# Changing an antibody's interface with a response regulator

The target is a Pseudomonadota response regulator containing a CheY-like receiver domain and an AraC-type DNA-binding domain.

Target sequence, which may cover only one domain: MASPLLLIVDDSKMARMMIAHIVRDLRPDWRLAEAANGAEALTMLEQEPPSLVSMDINMPGMSGLEVAGRIRLHYPEIRIVLCTANIQDAVRKTAEKAGVKFVAKPITPASVARMVALFEE

Starting antibody Fv, with heavy chain (HC) and light chain (LC) each numbered sequentially: VH: QVQLQESGPGLVKPSETLSLTCTVSGFTVSKEFWHWVRQAPGKGLEWLGVILPNGETFYNTPFTSRLTISVDTSKNQFSLKLSSVTAADTAVYYCARDLLTYFSHWGQGTLVTVSS VL: EIVLTQSPDFQSVTPKEKVTITCRASQSGVLIIHWYQQKPDQSPKLLIKHNSTLQSGIPSRFSGSGSGTDFTLTINSLEAEDAATYYCQQNSSFNVTFGQGTKLEIK

Folding the sequences together gives this model.
Amino acid sequence: MASPLLLIVDDSKMARMMIAHIVRDLRPDWRLAEAANGAEALTMLEQEPPSLVSMDINMPGMSGLEVAGRIRLHYPEIRIVLCTANIQDAVRKTAEKAGVKFVAKPITPASVARMVALFEE
Amino acid sequence: QVQLQESGPGLVKPSETLSLTCTVSGFTVSKEFWHWVRQAPGKGLEWLGVILPNGETFYNTPFTSRLTISVDTSKNQFSLKLSSVTAADTAVYYCARDLLTYFSHWGQGTLVTVSS
Amino acid sequence: EIVLTQSPDFQSVTPKEKVTITCRASQSGVLIIHWYQQKPDQSPKLLIKHNSTLQSGIPSRFSGSGSGTDFTLTINSLEAEDAATYYCQQNSSFNVTFGQGTKLEIK
């Protein structure tokens, strides 16, 4: 079994750094990659598909909901966790729930630990 | 090898329904995003709509009342029906495959003329 | 609806020149643009995907760039076979739009 590749998608460099730091502490065997927007994320899927995606829902351009939906339809094995200020609103807007989970913002050690747990369910 | 091929009548009378079929080889029709795009003579590309693997459809706003896109899994085909046509619907019609927001494959296009 | 406006509409060009085509989005929310080439009586052909990724089999003289609302297709040393119409395209929330097209002709 190859180590999981987690792609961290967020337009905030600080958010990506915080998630990466906490994930390295919790799962030091996971490989990490970063994307600052939807275009970078979709390009990386074609080059080396990750098994896990952490995605901020509010990004300039294509929202994280839209990117996640497109990934799920072409790569149904990829597990996605969306970071959102309002989990109930995000769940209501998501037509396909299989393999898409949510964590509340802000990014904290607790929310990243929850994210890791959701990836491993 | 992936191929998409449009087929259907090249001439349709005004007020009738334009009906086209795209025959797909190299992909399973129920597992991809399928679009119809048209191009009036001498004009640019105009998106009509999409059907998703789950059967959900999205149509360009001007066509929402007239357009139906559907899938026939037994024939590995998807189809376009455009009702109440006028001369403004004369165009080359393309079927196309969407991969991560871009059109990775296009049919060769078929001209449909709306004329009485 | 996101409108894509290309510039120029038409350009007559000399071989070996550098050609620049722009695509401007009506809203700042468009971050992903694709570029197609279309020759007379042919289907569109993908050149550049996801802003800047060159499609397999496309000559390296083609490149794409841009962000925000402004995107550019560049042909670094025009060849005679590059005479065609070029379109930009976006796909946001399953609502696809194309630019109006840019026609390049050889002088």

All structures and binding changes described here are computed predictions, not laboratory observations.

## Design 1: LC S92N

Carrying LC S92N, the antibody is predicted to bind more weakly than the starting sequence, which serves as the reference. In CDR-L3, serine and asparagine alike only graze target E66, so the contacts do not explain the loss. The serine stays.

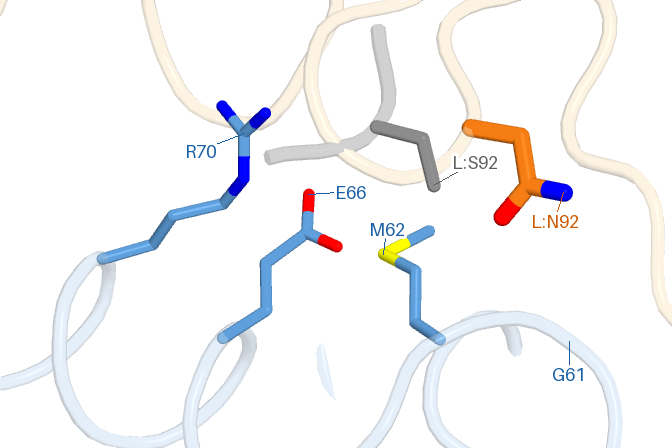
LC S92N, with the old side chain in gray, the new one in orange and target G61, M62, E66 and R70 in blue. Each close-up shows one of several predicted models, with close polar atoms joined by dashes; a bond that most other predictions lack is treated as absent in the text.

## Design 2: HC T101E

In terms of predicted binding, HC T101E makes the antibody far inferior to the reference. The CDR-H3 threonine rests against target M62 and R70, while the glutamate variant cannot be placed reliably. Despite the nearby arginine, a charge may be costly to bury beside methionine. The change is dropped.

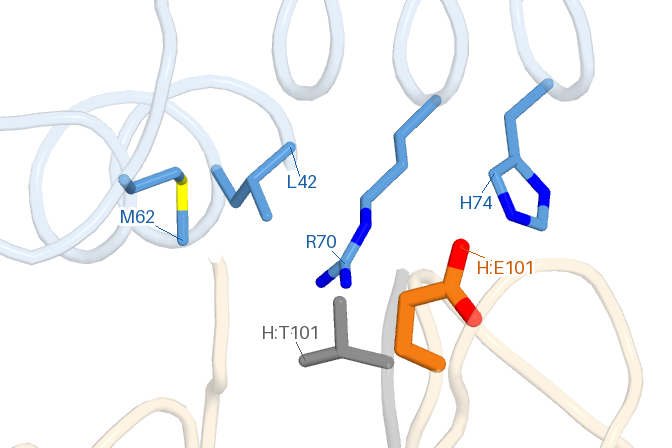
HC T101E beside target L42, M62, R70 and H74.

## Design 3: HC L99P and LC N91S/S93R

Computed affinity following HC L99P and LC N91S/S93R turns out far lower. In the reference, HC L99 leans on target H74, while LC N91 and S93 hydrogen-bond to target R70 and E66, respectively. The variant has no dependable pose. Proline might distort CDR-H3, or the CDR-L3 bonds might fail, but no single change can be blamed. None is kept.

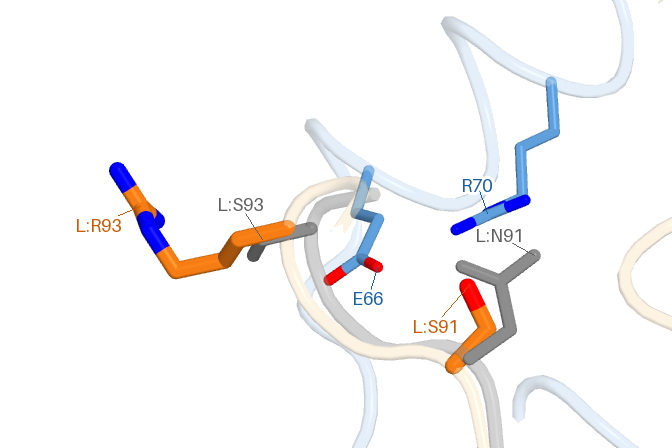
LC N91S/S93R laid onto the reference pose, near target E66 and R70.

## Design 4: LC L31S/H50L/N91E

With LC L31S/H50L/N91E, the antibody is expected to be a far weaker binder than the reference. Beforehand, LC L31 lies against target G61, LC H50 meets target L42, and LC N91 hydrogen-bonds to target R70. The new arrangement is too uncertain to show which change does the harm, and all are set aside.

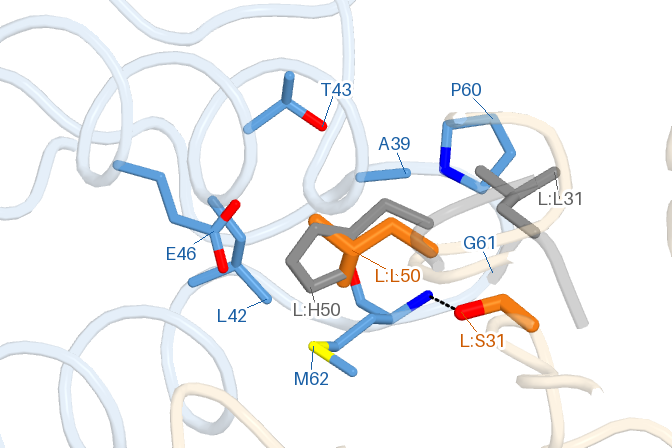
LC L31S/H50L with target A39, L42, E46, G61 and M62.

## Design 5: HC T101S and LC L31K/S93N

For binding the target, HC T101S and LC L31K/S93N leave the modelled antibody far behind the reference, which stands. Serine takes a methyl group from the side chain facing target M62 and R70, lysine adds charge near target G61, and asparagine replaces a hydrogen-bond partner of target E66. No reliable pose emerges, and these effects cannot be separated.

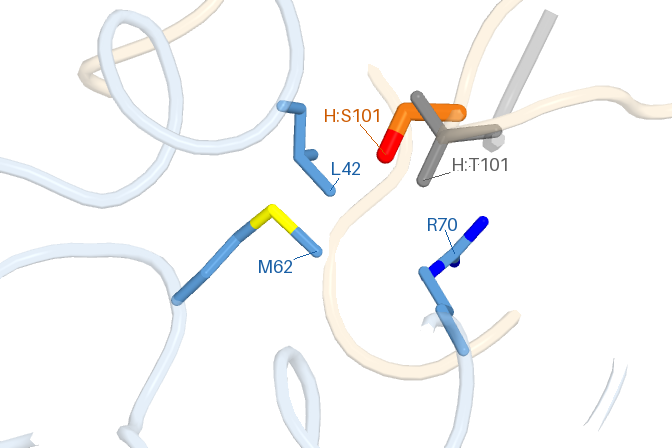
HC T101S next to target L42, M62 and R70.

## Design 6: HC T101F and LC V30G/S93N

Predicted affinity after HC T101F and LC V30G/S93N is far higher. Where HC T101 meets target M62 and R70, phenylalanine also reaches target L42, E66 and V67, plausibly filling a largely nonpolar hollow. LC V30 only brushes target G61, whereas glycine forms a backbone-to-backbone hydrogen bond with it. LC N93 keeps the backbone bond to target E66 but loses serine's other bond there.

Elsewhere, LC H50 gains contact with target A39 and a hydrogen bond to target E46. Target R70 meets HC F33 but parts from LC N91 and F94. The new ring is an appealing explanation, though no variant isolates it. All three changes enter the new reference.

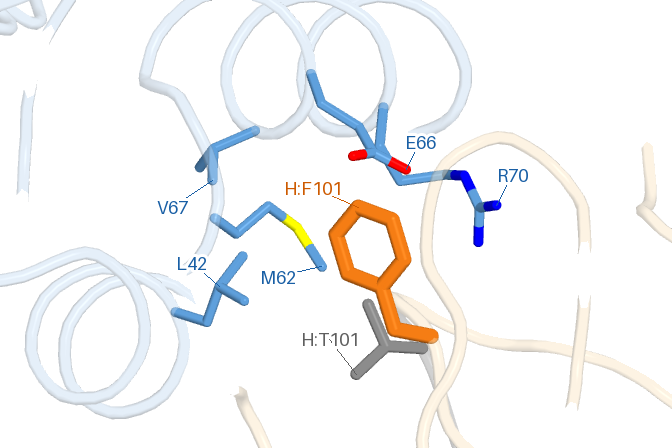
HC T101F among target L42, M62, E66, V67 and R70.

## Design 7: HC F33W and LC G29T/H50I

Carrying HC F33W and LC G29T/H50I, the antibody is predicted to bind far more weakly. In the reference, HC F33 sits against target R70, L73 and H74, LC G29 bonds to the backbone of target G61, and LC H50 hydrogen-bonds to target E46. Tryptophan or threonine may crowd the site, and isoleucine cannot make histidine's bond, but without a trustworthy pose these remain guesses. The changes are discarded.

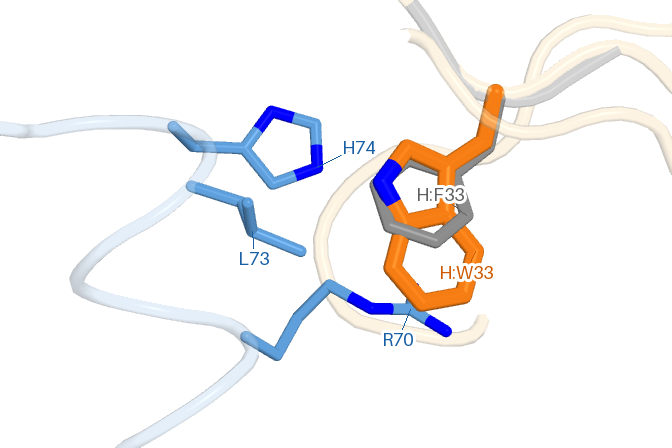
HC F33W laid onto the reference pose, beside target R70, L73 and H74.

## Design 8: HC L100K

In terms of computed binding, HC L100K makes the antibody far inferior to the reference. This CDR-H3 leucine nestles among target L42, E46, R70 and H74. The lysine variant finds no convincing placement, perhaps because burying its charge costs more than pairing with target E46 could repay. Leucine is retained.

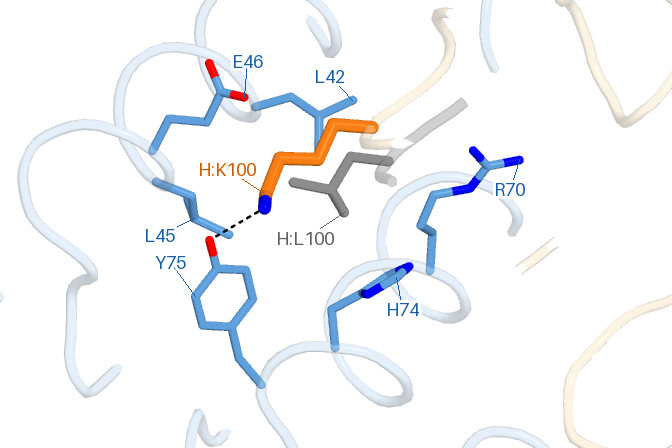
HC L100K with target L42, L45, E46, R70, H74 and Y75.

## Design 9: HC L99R

Modelled affinity following HC L99R is about unchanged. Leucine's contact with target H74 gives way to a hydrogen bond from arginine to target Y75. Neighboring CDR-H3 contacts shift too: HC F101 reaches target L73 and H74, but HC D98 loses its salt bridge to target R70. Gains and losses seem to cancel, and the reference stands.

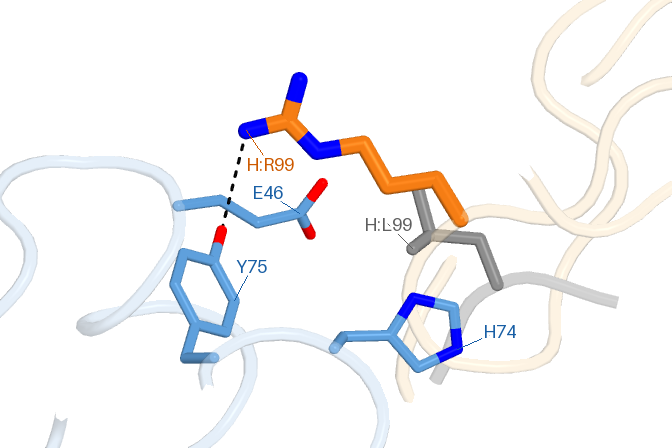
HC L99R near target E46, H74 and Y75.

## Design 10: HC F33I

With HC F33I, the antibody is expected to be a stronger binder than the reference. In CDR-H1, isoleucine gives up the ring's contact with target R70 but still meets target L73 and H74. Meanwhile HC L100 gains contacts with target I71 and Y75 and a backbone hydrogen bond to target H74. The smaller side chain may let CDR-H3 settle closer. This design becomes the reference.

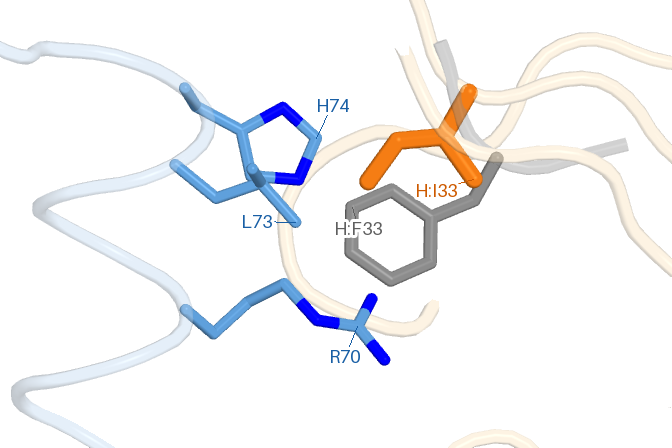
HC F33I facing target R70, L73 and H74.

## Design 11: HC L100F

For predicted binding, HC L100F puts the antibody below the reference. Phenylalanine keeps leucine's partners and adds target R70, but the hydrogen bond from LC N91 to that arginine, present again in the reference model, disappears. The site may suit a nonpolar side chain of leucine's size, so touching more residues need not mean fitting better. Leucine stays.

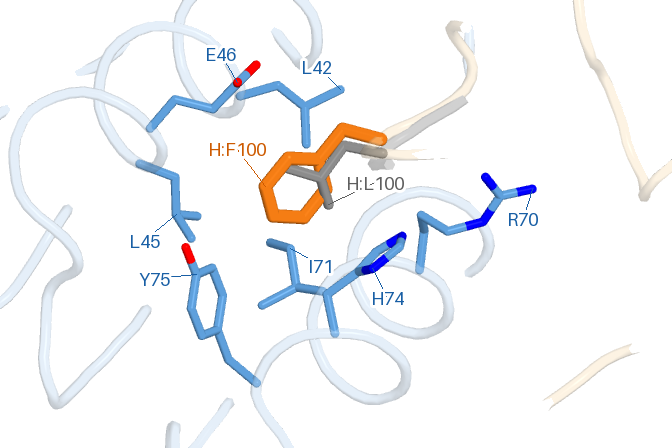
HC L100F among target L42, E46, R70, I71, H74 and Y75.

## Design 12: LC L31S

Computed affinity following LC L31S turns out higher. The CDR-L1 leucine now only skims target M62, while serine hydrogen-bonds to that residue's backbone. This apparently outweighs a lost contact between LC H50 and target T43, and the change joins the reference. It also appears in design 4, which shows how a combination can hide a useful change, although the surrounding sequence differs too.

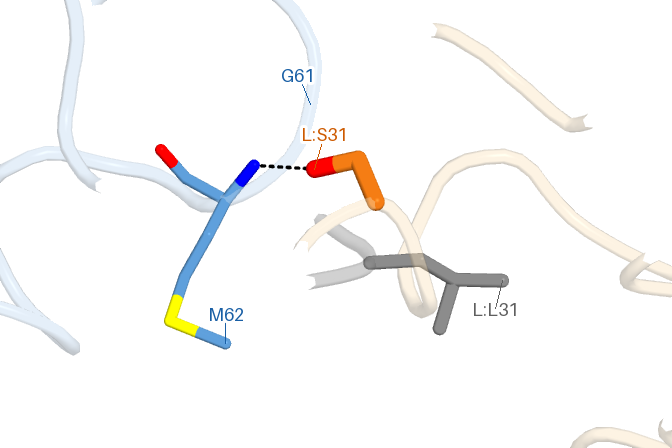
LC L31S beside target G61 and M62.

## Design 13: HC D98E

Carrying HC D98E, the antibody is predicted to bind more strongly than the reference. Both acids form a salt bridge from CDR-H3 to target R70, but glutamate is one methylene longer. That reach may allow a small adjustment of the interface, consistent with a new salt bridge between HC E56 in CDR-H2 and target K97. The change is carried forward.

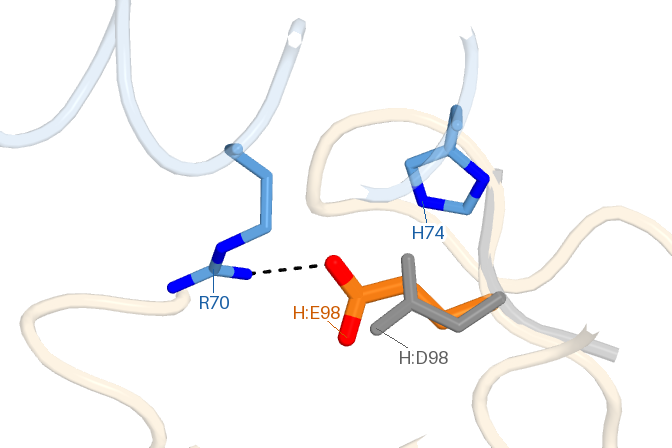
HC D98E with target R70 and H74.

## Design 14: LC N91D

In terms of modelled binding, LC N91D leaves the antibody on par with the reference. The hydrogen bond to target R70 becomes a salt bridge, and HC E98 gains a hydrogen bond to target H74. However, the aspartate also lies close to target E66, where repulsion may offset the benefit. Asparagine is kept.

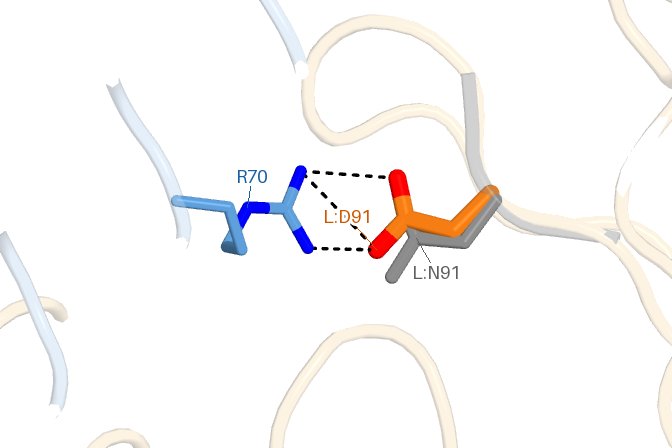
LC N91D next to target R70.

## Design 15: LC H50W

Predicted affinity after LC H50W is essentially the same. The CDR-L2 histidine touches target A39 and L42 and hydrogen-bonds to target E46. Tryptophan covers all of these plus target T43, but lacks the bond, and HC L100 and Y102 lose their hold on target E46. Broader packing seems merely to replace what it displaces, so histidine remains.

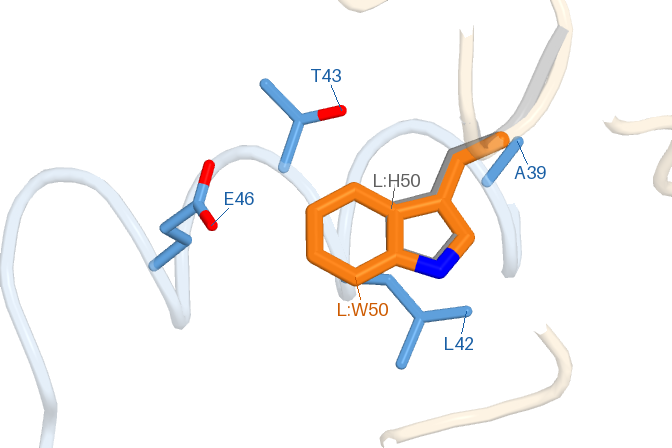
LC H50W against target A39, L42, T43 and E46.

## Design 16: HC L100D

With HC L100D, the antibody is expected to be a weaker binder than the reference. Aspartate hydrogen-bonds to target Y75, but loses leucine's contacts with target I71 and H74 and brings a like charge close to target E46. The bridge from HC E56 to target K97 also goes. As with lysine, charge appears ill-suited here, and the change is dropped.

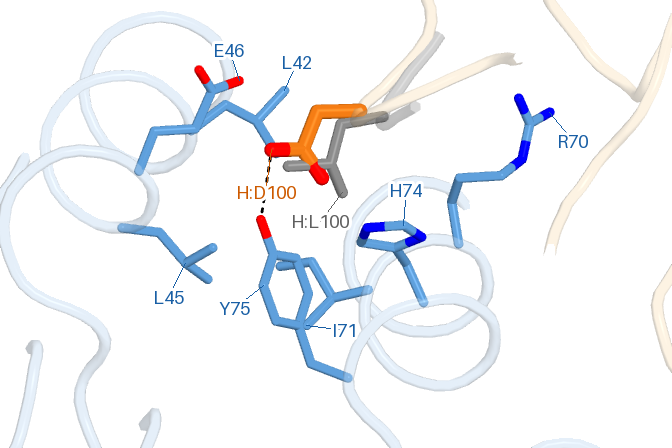
HC L100D among target L42, E46, I71, H74 and Y75.

## Design 17: LC G29S

For computed binding, LC G29S leaves the antibody level with the reference. The CDR-L1 glycine now makes only glancing contact with target G61, and serine just brushes target G61 and M62. A new hydrogen bond from LC S92 to target E66 brings no evident benefit. Glycine stays.

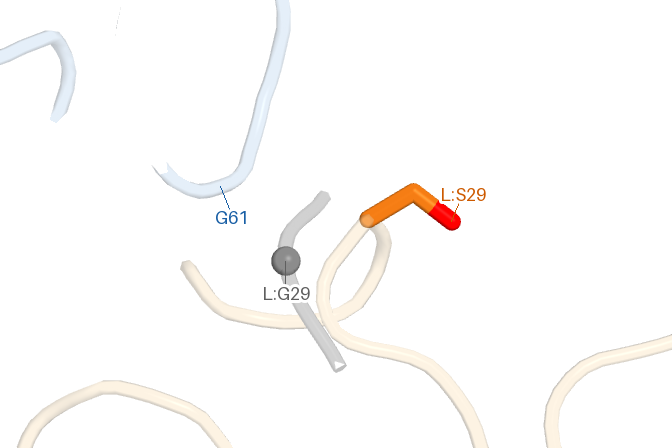
LC G29S near target G61, with the reference laid onto the new pose.

## The final antibody

The best of the series is design 13, carrying HC F33I/D98E/T101F and LC V30G/L31S/S93N. It is predicted to bind far more strongly than the start, and its interface is modelled with confidence.

Final sequence: VH: QVQLQESGPGLVKPSETLSLTCTVSGFTVSKEIWHWVRQAPGKGLEWLGVILPNGETFYNTPFTSRLTISVDTSKNQFSLKLSSVTAADTAVYYCARELLFYFSHWGQGTLVTVSS VL: EIVLTQSPDFQSVTPKEKVTITCRASQSGGSIIHWYQQKPDQSPKLLIKHNSTLQSGIPSRFSGSGSGTDFTLTINSLEAEDAATYYCQQNSNFNVTFGQGTKLEIK

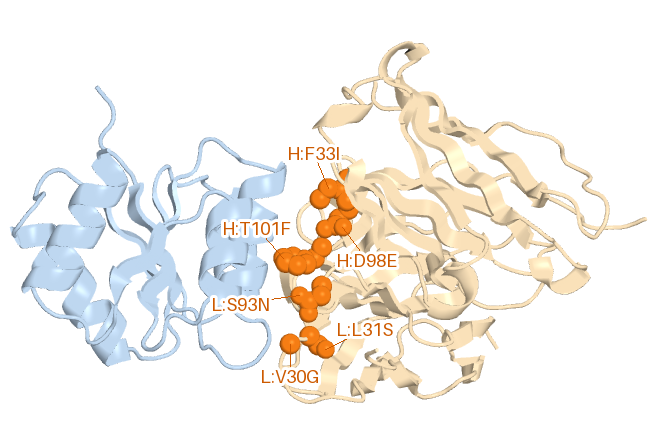
The final complex, with the target in pale blue, the antibody in pale orange and side chains that differ from the start as orange spheres.

## What this target wants from a binder

The predictions favor a nonpolar CDR-H3 center against the target's helices. At HC 100, leucine spans target L42, E46, I71, H74 and Y75 and outperforms phenylalanine, aspartate and lysine. At HC 101, phenylalanine covers target L42, M62, E66, V67 and R70, though its support comes only in company with LC V30G/S93N. Beside this center, smaller side chains are favored: isoleucine at HC 33 against target L73 and H74, and serine at LC 31 near the backbone of target M62.

Polar partners surround the center. Target R70 pairs with HC 98, preferably a glutamate, and with LC N91. Target E46 engages HC Y102, LC K49 and LC H50, while target K97 meets HC E56.

The predictions argue against charge or extra bulk at HC 100, glutamate at HC 101 and asparagine at LC 92. They also suggest little gain from a new contact that displaces an existing bond or brings like charges together.